# Substitutions in a minibinder against DinB

The target is the damage-inducible protein DinB from Hydrotalea.

Target sequence: MKSLFISYAIYNQWANLQLIHVIQNLEPAKHHQIVVSSFPSIYSTLLHLLGAETIWWQRLREEPQTGWQLKDAGLSTSDVLNGLARQDTLWVEWMNGLNDEQLEKVILYKNSKKEYFEQPLWQILLHIFNHSTYHRGQLVTMLRQLGVTELPSTDYIQWVRI

Starting binder sequence: QVTIAEIVSIEPDGDGYVTVRVREVGGDPDDDLYKTIPAEKKDDPEKLEEIRKDAAAVFERRKQ

In silico complex, binder last:
Amino acid sequence: MKSLFISYAIYNQWANLQLIHVIQNLEPAKHHQIVVSSFPSIYSTLLHLLGAETIWWQRLREEPQTGWQLKDAGLSTSDVLNGLARQDTLWVEWMNGLNDEQLEKVILYKNSKKEYFEQPLWQILLHIFNHSTYHRGQLVTMLRQLGVTELPSTDYIQWVRI
Amino acid sequence: QVTIAEIVSIEPDGDGYVTVRVREVGGDPDDDLYKTIPAEKKDDPEKLEEIRKDAAAVFERRKQ
Repeated sequence: MKSLFISYAIYNQWANLQLIHVIQNLEPAKHHQIVVSSFPSIYSTLLHLLGAETIWWQRLREEPQTGWQLKDAGLSTSDVLNGLARQDTLWVEWMNGLNDEQLEKVILYKNSKKEYFEQPLWQILLHIFNHSTYHRGQLVTMLRQLGVTELPSTDYIQWVRI
Repeated sequence: QVTIAEIVSIEPDGDGYVTVRVREVGGDPDDDLYKTIPAEKKDDPEKLEEIRKDAAAVFERRKQ
């Protein structure tokens, strides 16, 4: 079980880095250009990715759930990209310290509405990385609509062949 | 009718954190709930009571 989730965290890190490099080289005016999706721009989609990874990190540690407030912090696109890369490194490093017993422990946590839940740690981790995959698919589509023609693969199967 | 939860351990869990283990009174240890908190909260009676009450509510919901 541990090796599967470590692999998934490293894949998530790799997949985000592929898109981070593309977005770093994108014309800055396109970062905030409106594209019809769940969020109205590349920037707002990235901010949601960072926010979601941050909020789950905070929930697991009973820290203030400020991840949804990042939109109000005046962050540049570069700040968001660097924050996402750092958060992904935190996940990988923390996961290397876990064992199968810890993954099976049922975690008590609350959402932002103060509703309480229980989940094995492994289900929480699966959700985090699956959620990022969903929004990376949106980012790829938005980048194509913005005229990017050289997009790297973010497919899981492509990563495991490296 | 009243589900009672008790804190059975608080143990170090990495740098600056502790994990609180909560058991239902009369319950099976294999059904315990876990919550990681900042280490400075380990002696905060309001935080510990909040965890105990939240766990009790989860234990009660399992019976439904």

Every structure and outcome described here comes from a model's prediction, not from an experiment.

## 1. Variant L33V, I37Y, A57W, V58Y

If I introduce L33V, I37Y, A57W and V58Y into the binder, does predicted binding go down?

Yes, it drops sharply, so the starting sequence remains the working design. There, binder strand residues L33 and I37 rest against target V106 and E62, while helix residues A57 and V58 together cover target L108, Y116 and E118. The variant cannot be placed reliably on the target. Three new aromatic rings may crowd the interface, though their effects cannot be separated.

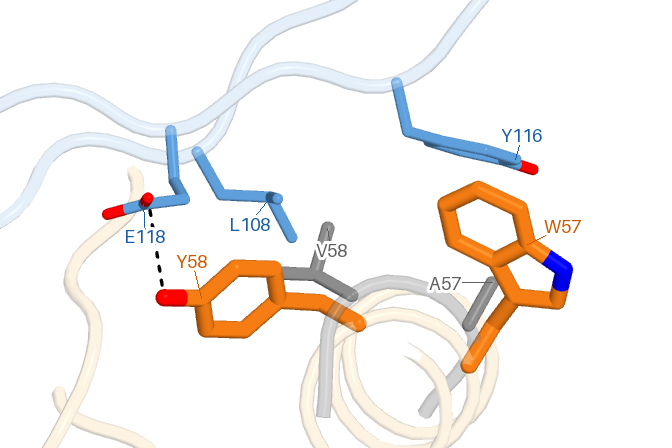
Binder V58Y and A57W, with old side chains in gray, new ones in orange, and target L108, Y116 and E118 in blue. The close-ups each come from a single predicted structure, whose polar contacts are dashed; the description keeps to bonds found in a majority of the models.

## 2. Variant L33V, K47L, E50Q, R61V

Is it correct to say that the L33V, K47L, E50Q, R61V variant outperforms the working design?

Incorrect; it is predicted to underperform badly, and its binding position is uncertain. Binder K47 and E50 originally form salt bridges with target E62 and K110, and binder R61 hydrogen-bonds to the backbone of target Y116. Neutralizing all three while shortening L33 probably removes too much support.

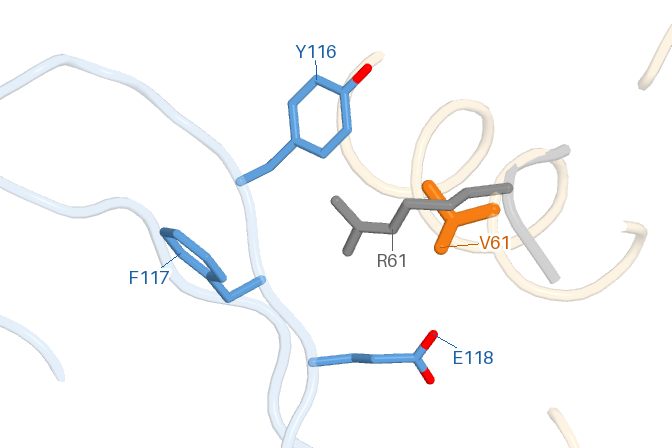
Binder R61V, overlaid on the earlier pose, beside target Y116, F117 and E118.

## 3. Variant Y34K

How does Y34K rate as a modification to the binder?

Very harmful, most likely: the model no longer settles on a complex. Binder Y34 lies against target K105 and pairs its backbone with target V106 and L108, joining strand to strand. Lysine could make the same backbone bonds, so the likelier trouble is losing the ring and placing a positive charge beside target K105.

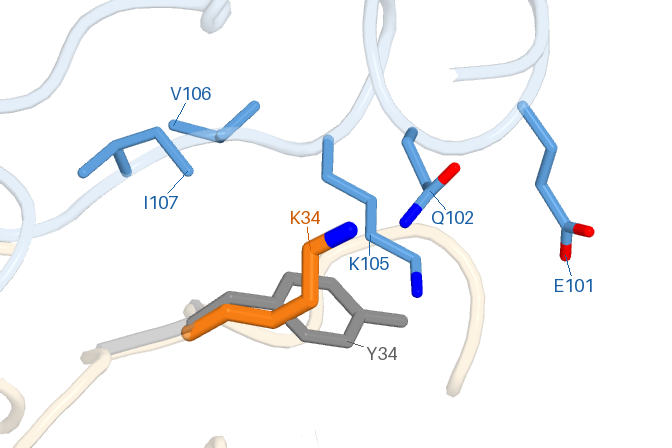
Binder Y34K, overlaid on the earlier pose, near target K105, V106 and I107.

## 4. Variant K35R

If I introduce K35R, does predicted binding go down?

Yes, it falls steeply, leaving no dependable pose. Binder K35 forms a salt bridge with target E62 and hydrogen-bonds to the backbone of target R59 and L108. Arginine keeps the charge, but its broader tip may not fit that arrangement in this sequence.

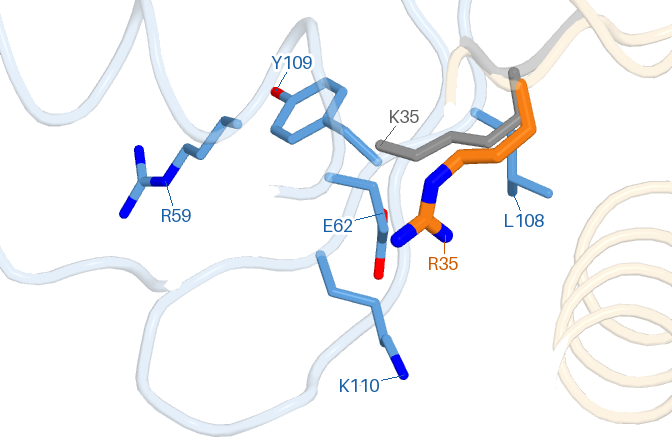
Binder K35R, superimposed on the earlier pose, among target R59, E62, L108 and K110.

## 5. Variant Y34R, E50D, A57V, R61T

Is it correct that combining Y34R, E50D, A57V and R61T improves on the working design?

Incorrect; predicted binding is far poorer, and the binder's placement is unclear. Y34R again puts a positive charge by target K105. The other substitutions may disturb the salt bridge to target K110 and two contacts with target Y116, so the blame cannot be assigned to one.

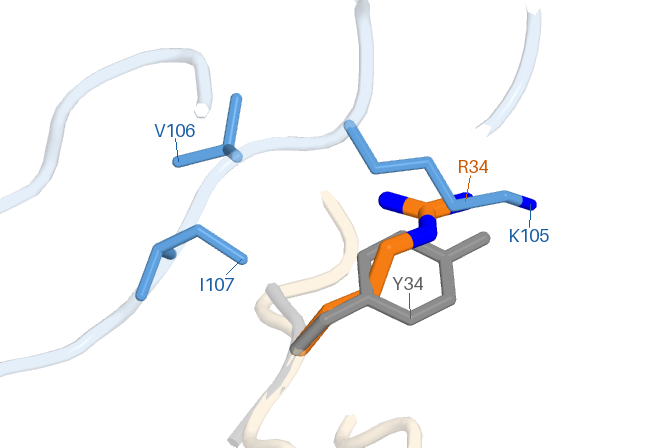
Binder Y34R beside target K105, V106 and I107.

## 6. Variant D54A

How does D54A rate for binding?

Beneficial, most likely: predicted binding improves, and this becomes the working design. Binder D54, on the helix, lies against target L108 and K110 and forms a salt bridge with the latter. A54 gives up that bridge and nestles against target L108 and Y116, a largely nonpolar patch that plausibly suits a methyl group better than a carboxylate.

Nearby, binder E50 gains a hydrogen bond to target Y116, and binder K35 meets target L108. In exchange, binder A57 leaves target Y116, and binder K47 comes near the like-charged target K110.

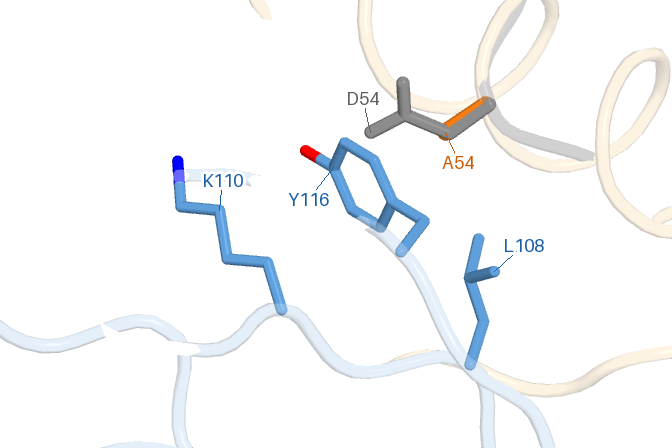
Binder D54A with target L108, K110 and Y116.

## 7. Variant Y17F, K35F, T36F, R61A

If I add Y17F, K35F, T36F and R61A, does predicted binding go down?

Yes, by a wide margin, and no trustworthy complex emerges. The substitutions strip away the groups that link binder Y17 to target E63, binder K35 to target E62, and binder R61 to the backbone of target Y116. Nonpolar side chains presumably cannot replace those polar links. Binder T36 has little contact to lose.

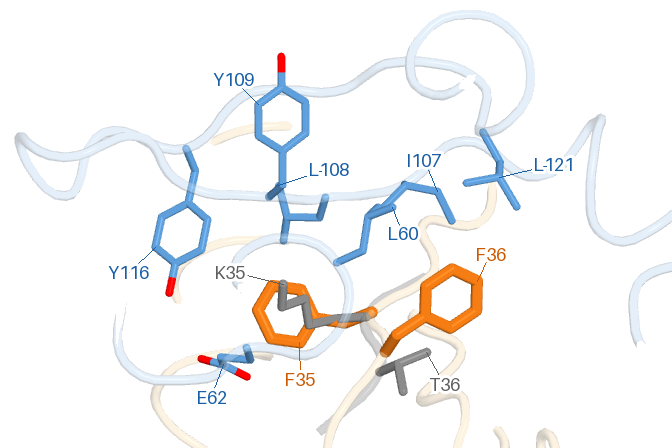
Binder K35F and T36F near target L60, E62, I107 and L108.

## 8. Variant D31T, K35R, T36S, K53E

Is it correct to say that the D31T, K35R, T36S, K53E variant outperforms the working design?

Correct; it is predicted to bind better, and all four substitutions are carried forward. Binder R35 keeps the salt bridge to target E62, loses lysine's bonds to the target backbone, and sits near target K110. Binder residue 36 still only grazes the target, while 31 and 53 make no lasting contact.

Binder P38 now meets target E62, and binder L33 reaches target E118. Binder Y17 moves its hydrogen bond from target E63 to the backbone of target R61, and binder E50 escapes the like charge of target E62. Since K35R alone is harmful in variant 4, its effect apparently depends on A54 or the accompanying substitutions; none can claim the gain alone.

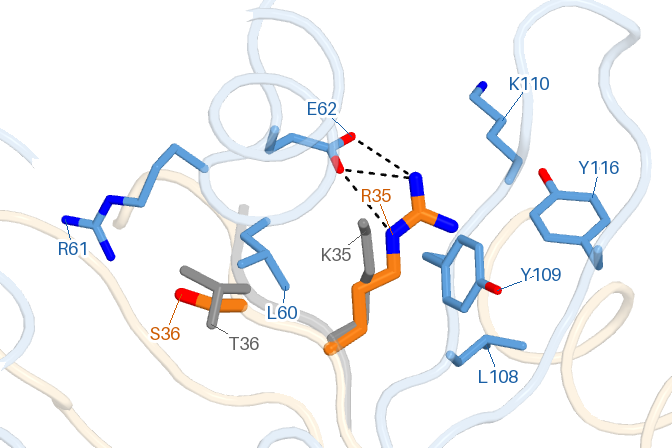
Binder K35R and T36S with target L60, R61, E62, L108 and K110.

## 9. Variant D15Q, Y34F, I37Y, A55L

How do D15Q, Y34F, I37Y and A55L rate together?

Strongly harmful, the model suggests, with no settled binding position. Binder D15 and A55 only brush target R61 and L108, and Y34F keeps the ring that faces target K105. Extra bulk at binder 37, beside target E62, or at 55 could be responsible, as could the lost hydroxyl.

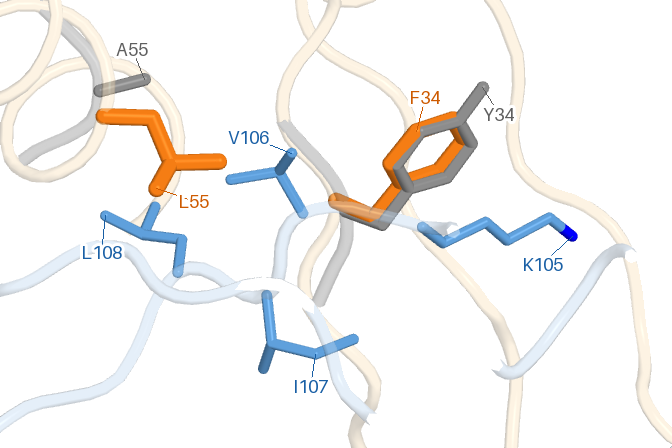
Binder Y34F and A55L, overlaid on the earlier pose, along target K105 to L108.

## 10. Variant D32E, R35A, A54G, R61E

If I introduce D32E, R35A, A54G and R61E, does predicted binding go down?

Yes, it drops greatly. Binder A35 cannot bridge to target E62, G54 scarcely reaches target L108 and Y116, and E61 loses the bond to the target's Y116 backbone. Binder residue 32 stays peripheral. A new contact between binder V58 and target F117 is among the gains, but these seem too small to offset three weakened anchors.

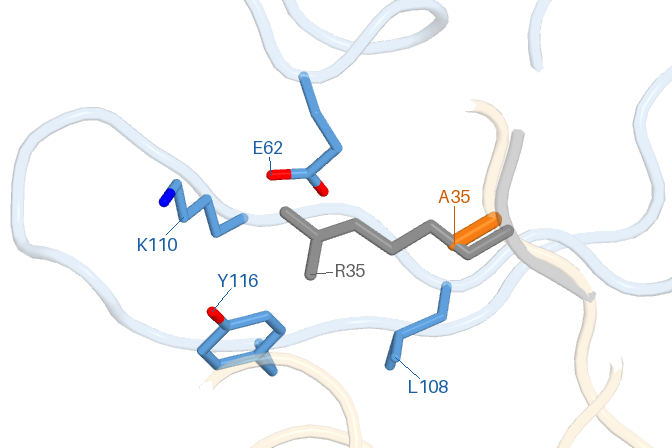
Binder R35A with target E62, L108, K110 and Y116.

## 11. Variant S36Q, D44N, P45E, K47E

Is it correct that the S36Q, D44N, P45E, K47E variant beats the working design?

Incorrect; it is expected to bind much more weakly. Binder Q36 gains a hydrogen bond to target R61, but K47E turns a salt bridge with target E62 into a meeting of negative charges. That reversal is a plausible cause, although binder 44 and 45, away from the interface, could affect the start of the helix.

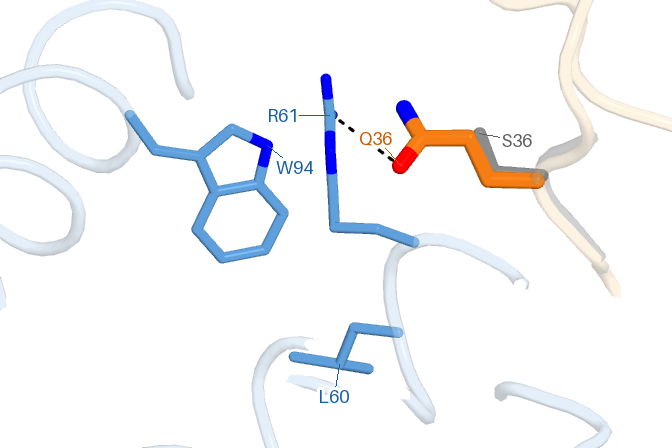
Binder S36Q near target L60, R61 and W94.

## 12. Variant Y17F

How does Y17F rate as a modification?

Harmful, most likely, as predicted binding declines. Binder F17 still lies against target R61 but lacks the hydroxyl that bonds to that residue's backbone. With the ring contact preserved, the missing hydrogen bond is the natural explanation.

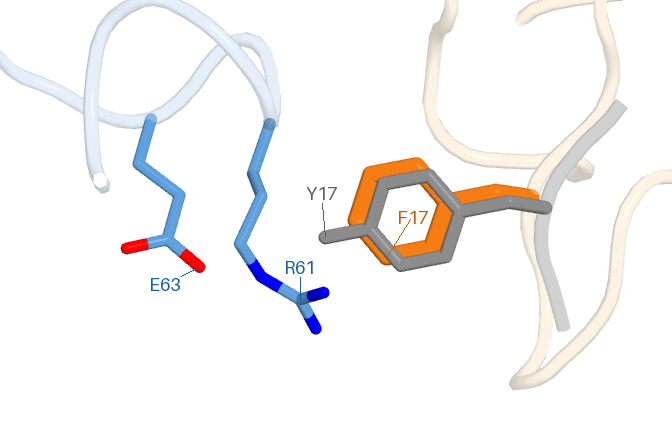
Binder Y17F beside target R61 and E63.

## 13. Variant D15E, R35K, E50R, R62F

If I introduce D15E, R35K, E50R and R62F, does predicted binding go down?

Yes, severely, and the modelled binder moves to another site. Binder E15 now meets the target's N-terminus, K35 lies by target W159 and I162, and F62 touches target L17, Q18 and H21. E50R and R62F remove salt bridges to target K110 and E118, which may explain the departure from the original site.

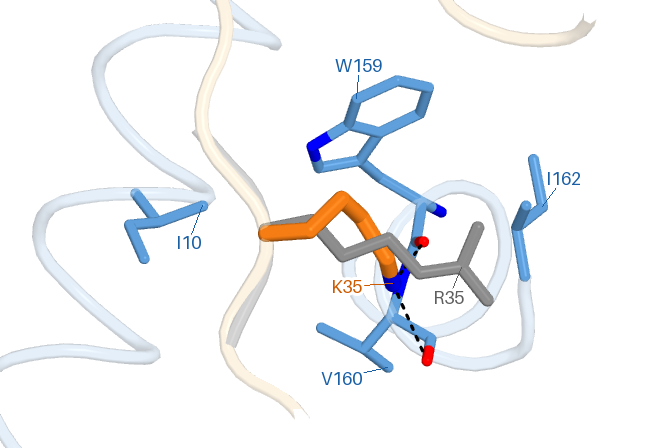
Binder R35K, with the old binder overlaid on the new pose, near target W159, V160 and I162.

## 14. Variant A55Y

Is it correct to say that A55Y outperforms the working design?

Incorrect; computed binding is far worse, with no reliable placement. Binder A55 makes only glancing contact with target L108, so lost contacts explain little. Tyrosine may simply be too large here, as leucine may be in variant 9.

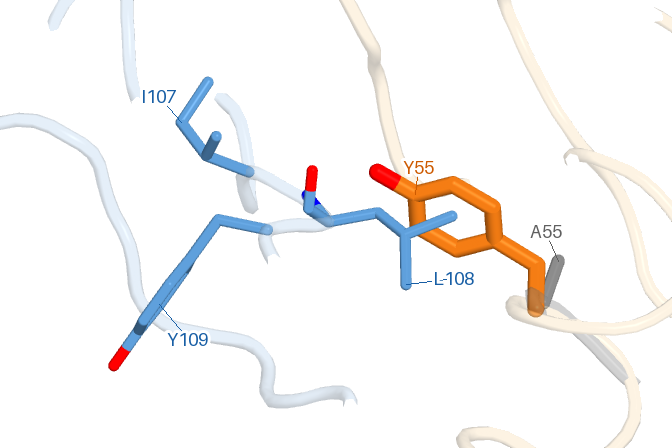
Binder A55Y, superimposed on the earlier pose, beside target I107, L108 and Y109.

## 15. Variant P38N

How does P38N rate for binding?

Harmful, according to the prediction. Binder P38 rests against target E62, whereas N38 makes no consistent contact. Among other shifts, binder E50 again approaches the negative charge of target E62. Proline's rigid ring may both supply contact and steady the end of the strand.

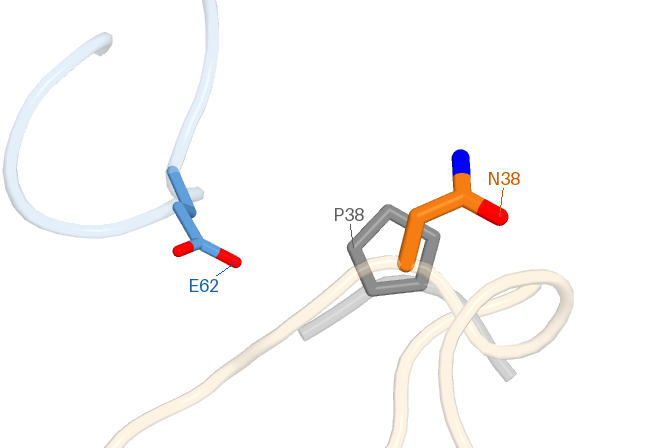
Binder P38N with target E62.

## 16. Variant L33Y, Y34G, I37Y, R62A

If I introduce L33Y, Y34G, I37Y and R62A, does predicted binding go down?

Yes, it drops heavily, and the complex becomes uncertain. Glycine at binder 34 removes the ring beside target K105 and may loosen the paired strand, while R62A removes the salt bridge to target E118. The new tyrosines may also crowd target V106, L108 and E62.

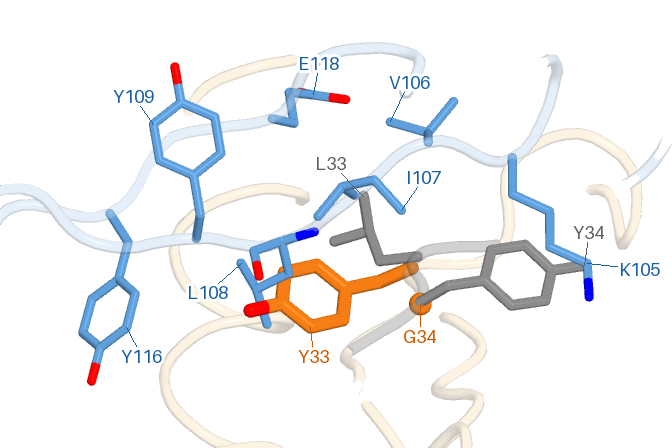
Binder Y34G and L33Y, overlaid on the earlier pose, near target K105, V106, L108 and E118.

## 17. Variant R35S, P38A, R61K, R62Y

Is it correct that R35S, P38A, R61K and R62Y together improve on the working design?

Incorrect; the variant is predicted to fall far short and has no well-defined pose. Binder 35 and 62 lose the charges that pair with target E62 and E118, while P38A and R61K alter contacts with target E62 and Y116. Both ends of the interface probably suffer.

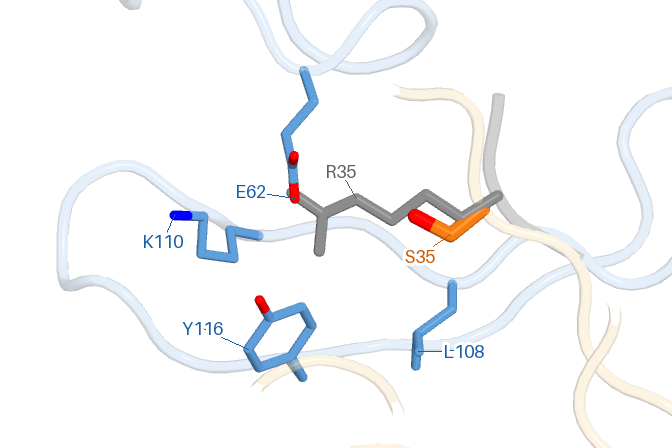
Binder R35S among target E62, L108, K110 and Y116.

## 18. Variant R35N, P38V, K47L, R61H

How do R35N, P38V, K47L and R61H rate together?

Very harmful, most likely; the model cannot place the binder with any certainty. Target E62 loses both positive partners, binder R35 and K47, along with its proline contact. Histidine at binder 61 may also be too short to reach the backbone of target Y116.

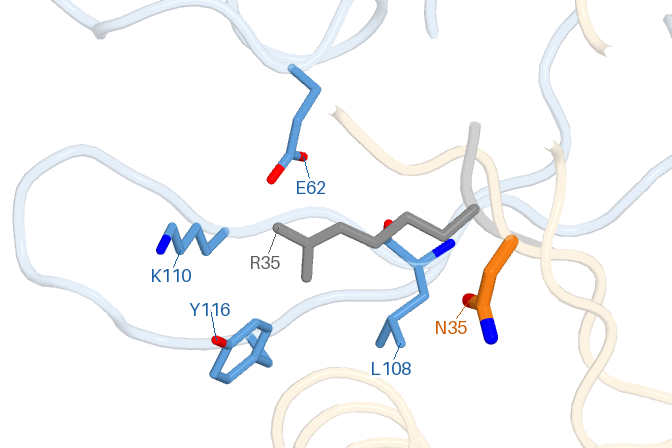
Binder R35N, overlaid on the earlier pose, with target E62, L108, K110 and Y116.

## What does this target want from a binder?

The best design is variant 8, carrying D31T, K35R, T36S, K53E and D54A. It is predicted to bind far better than the start, with a confidently modelled interface.

Final binder sequence: QVTIAEIVSIEPDGDGYVTVRVREVGGDPDTDLYRSIPAEKKDDPEKLEEIREAAAAVFERRKQ

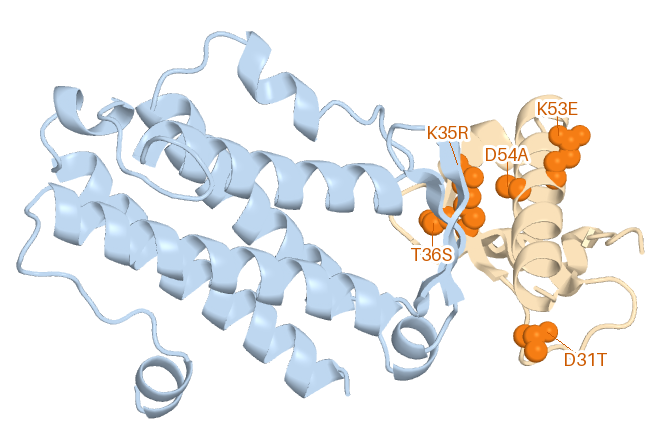
The final complex, with the target in pale blue, the binder in pale orange, and side chains that differ from the start as orange spheres.

The predictions favor a binder strand that pairs with target V106 and L108 through Y34, with the tyrosine ring against target K105 and leucine at binder 33. On the helix, they favor compact nonpolar residues, A54 and V58, over target L108 and Y116.

Around that center, they favor complementary polar groups. Binder R35 and K47 pair with target E62, which binder I37 and P38 also touch. Binder E50 engages target K110 and Y116, and binder R62 pairs with target E118. Binder Y17 bonds to the backbone of target R61, and binder R61 to that of target Y116.

Single substitutions argue against aspartate at binder 54, lysine at 34, tyrosine at 55, asparagine at 38 and phenylalanine at 17, while the choice of lysine or arginine at 35 appears to depend on context. With less certainty, since these changes come in groups, the predictions also favor keeping the salt bridges to target E62 and E118 and avoiding large aromatics at binder 37, 57 and 58.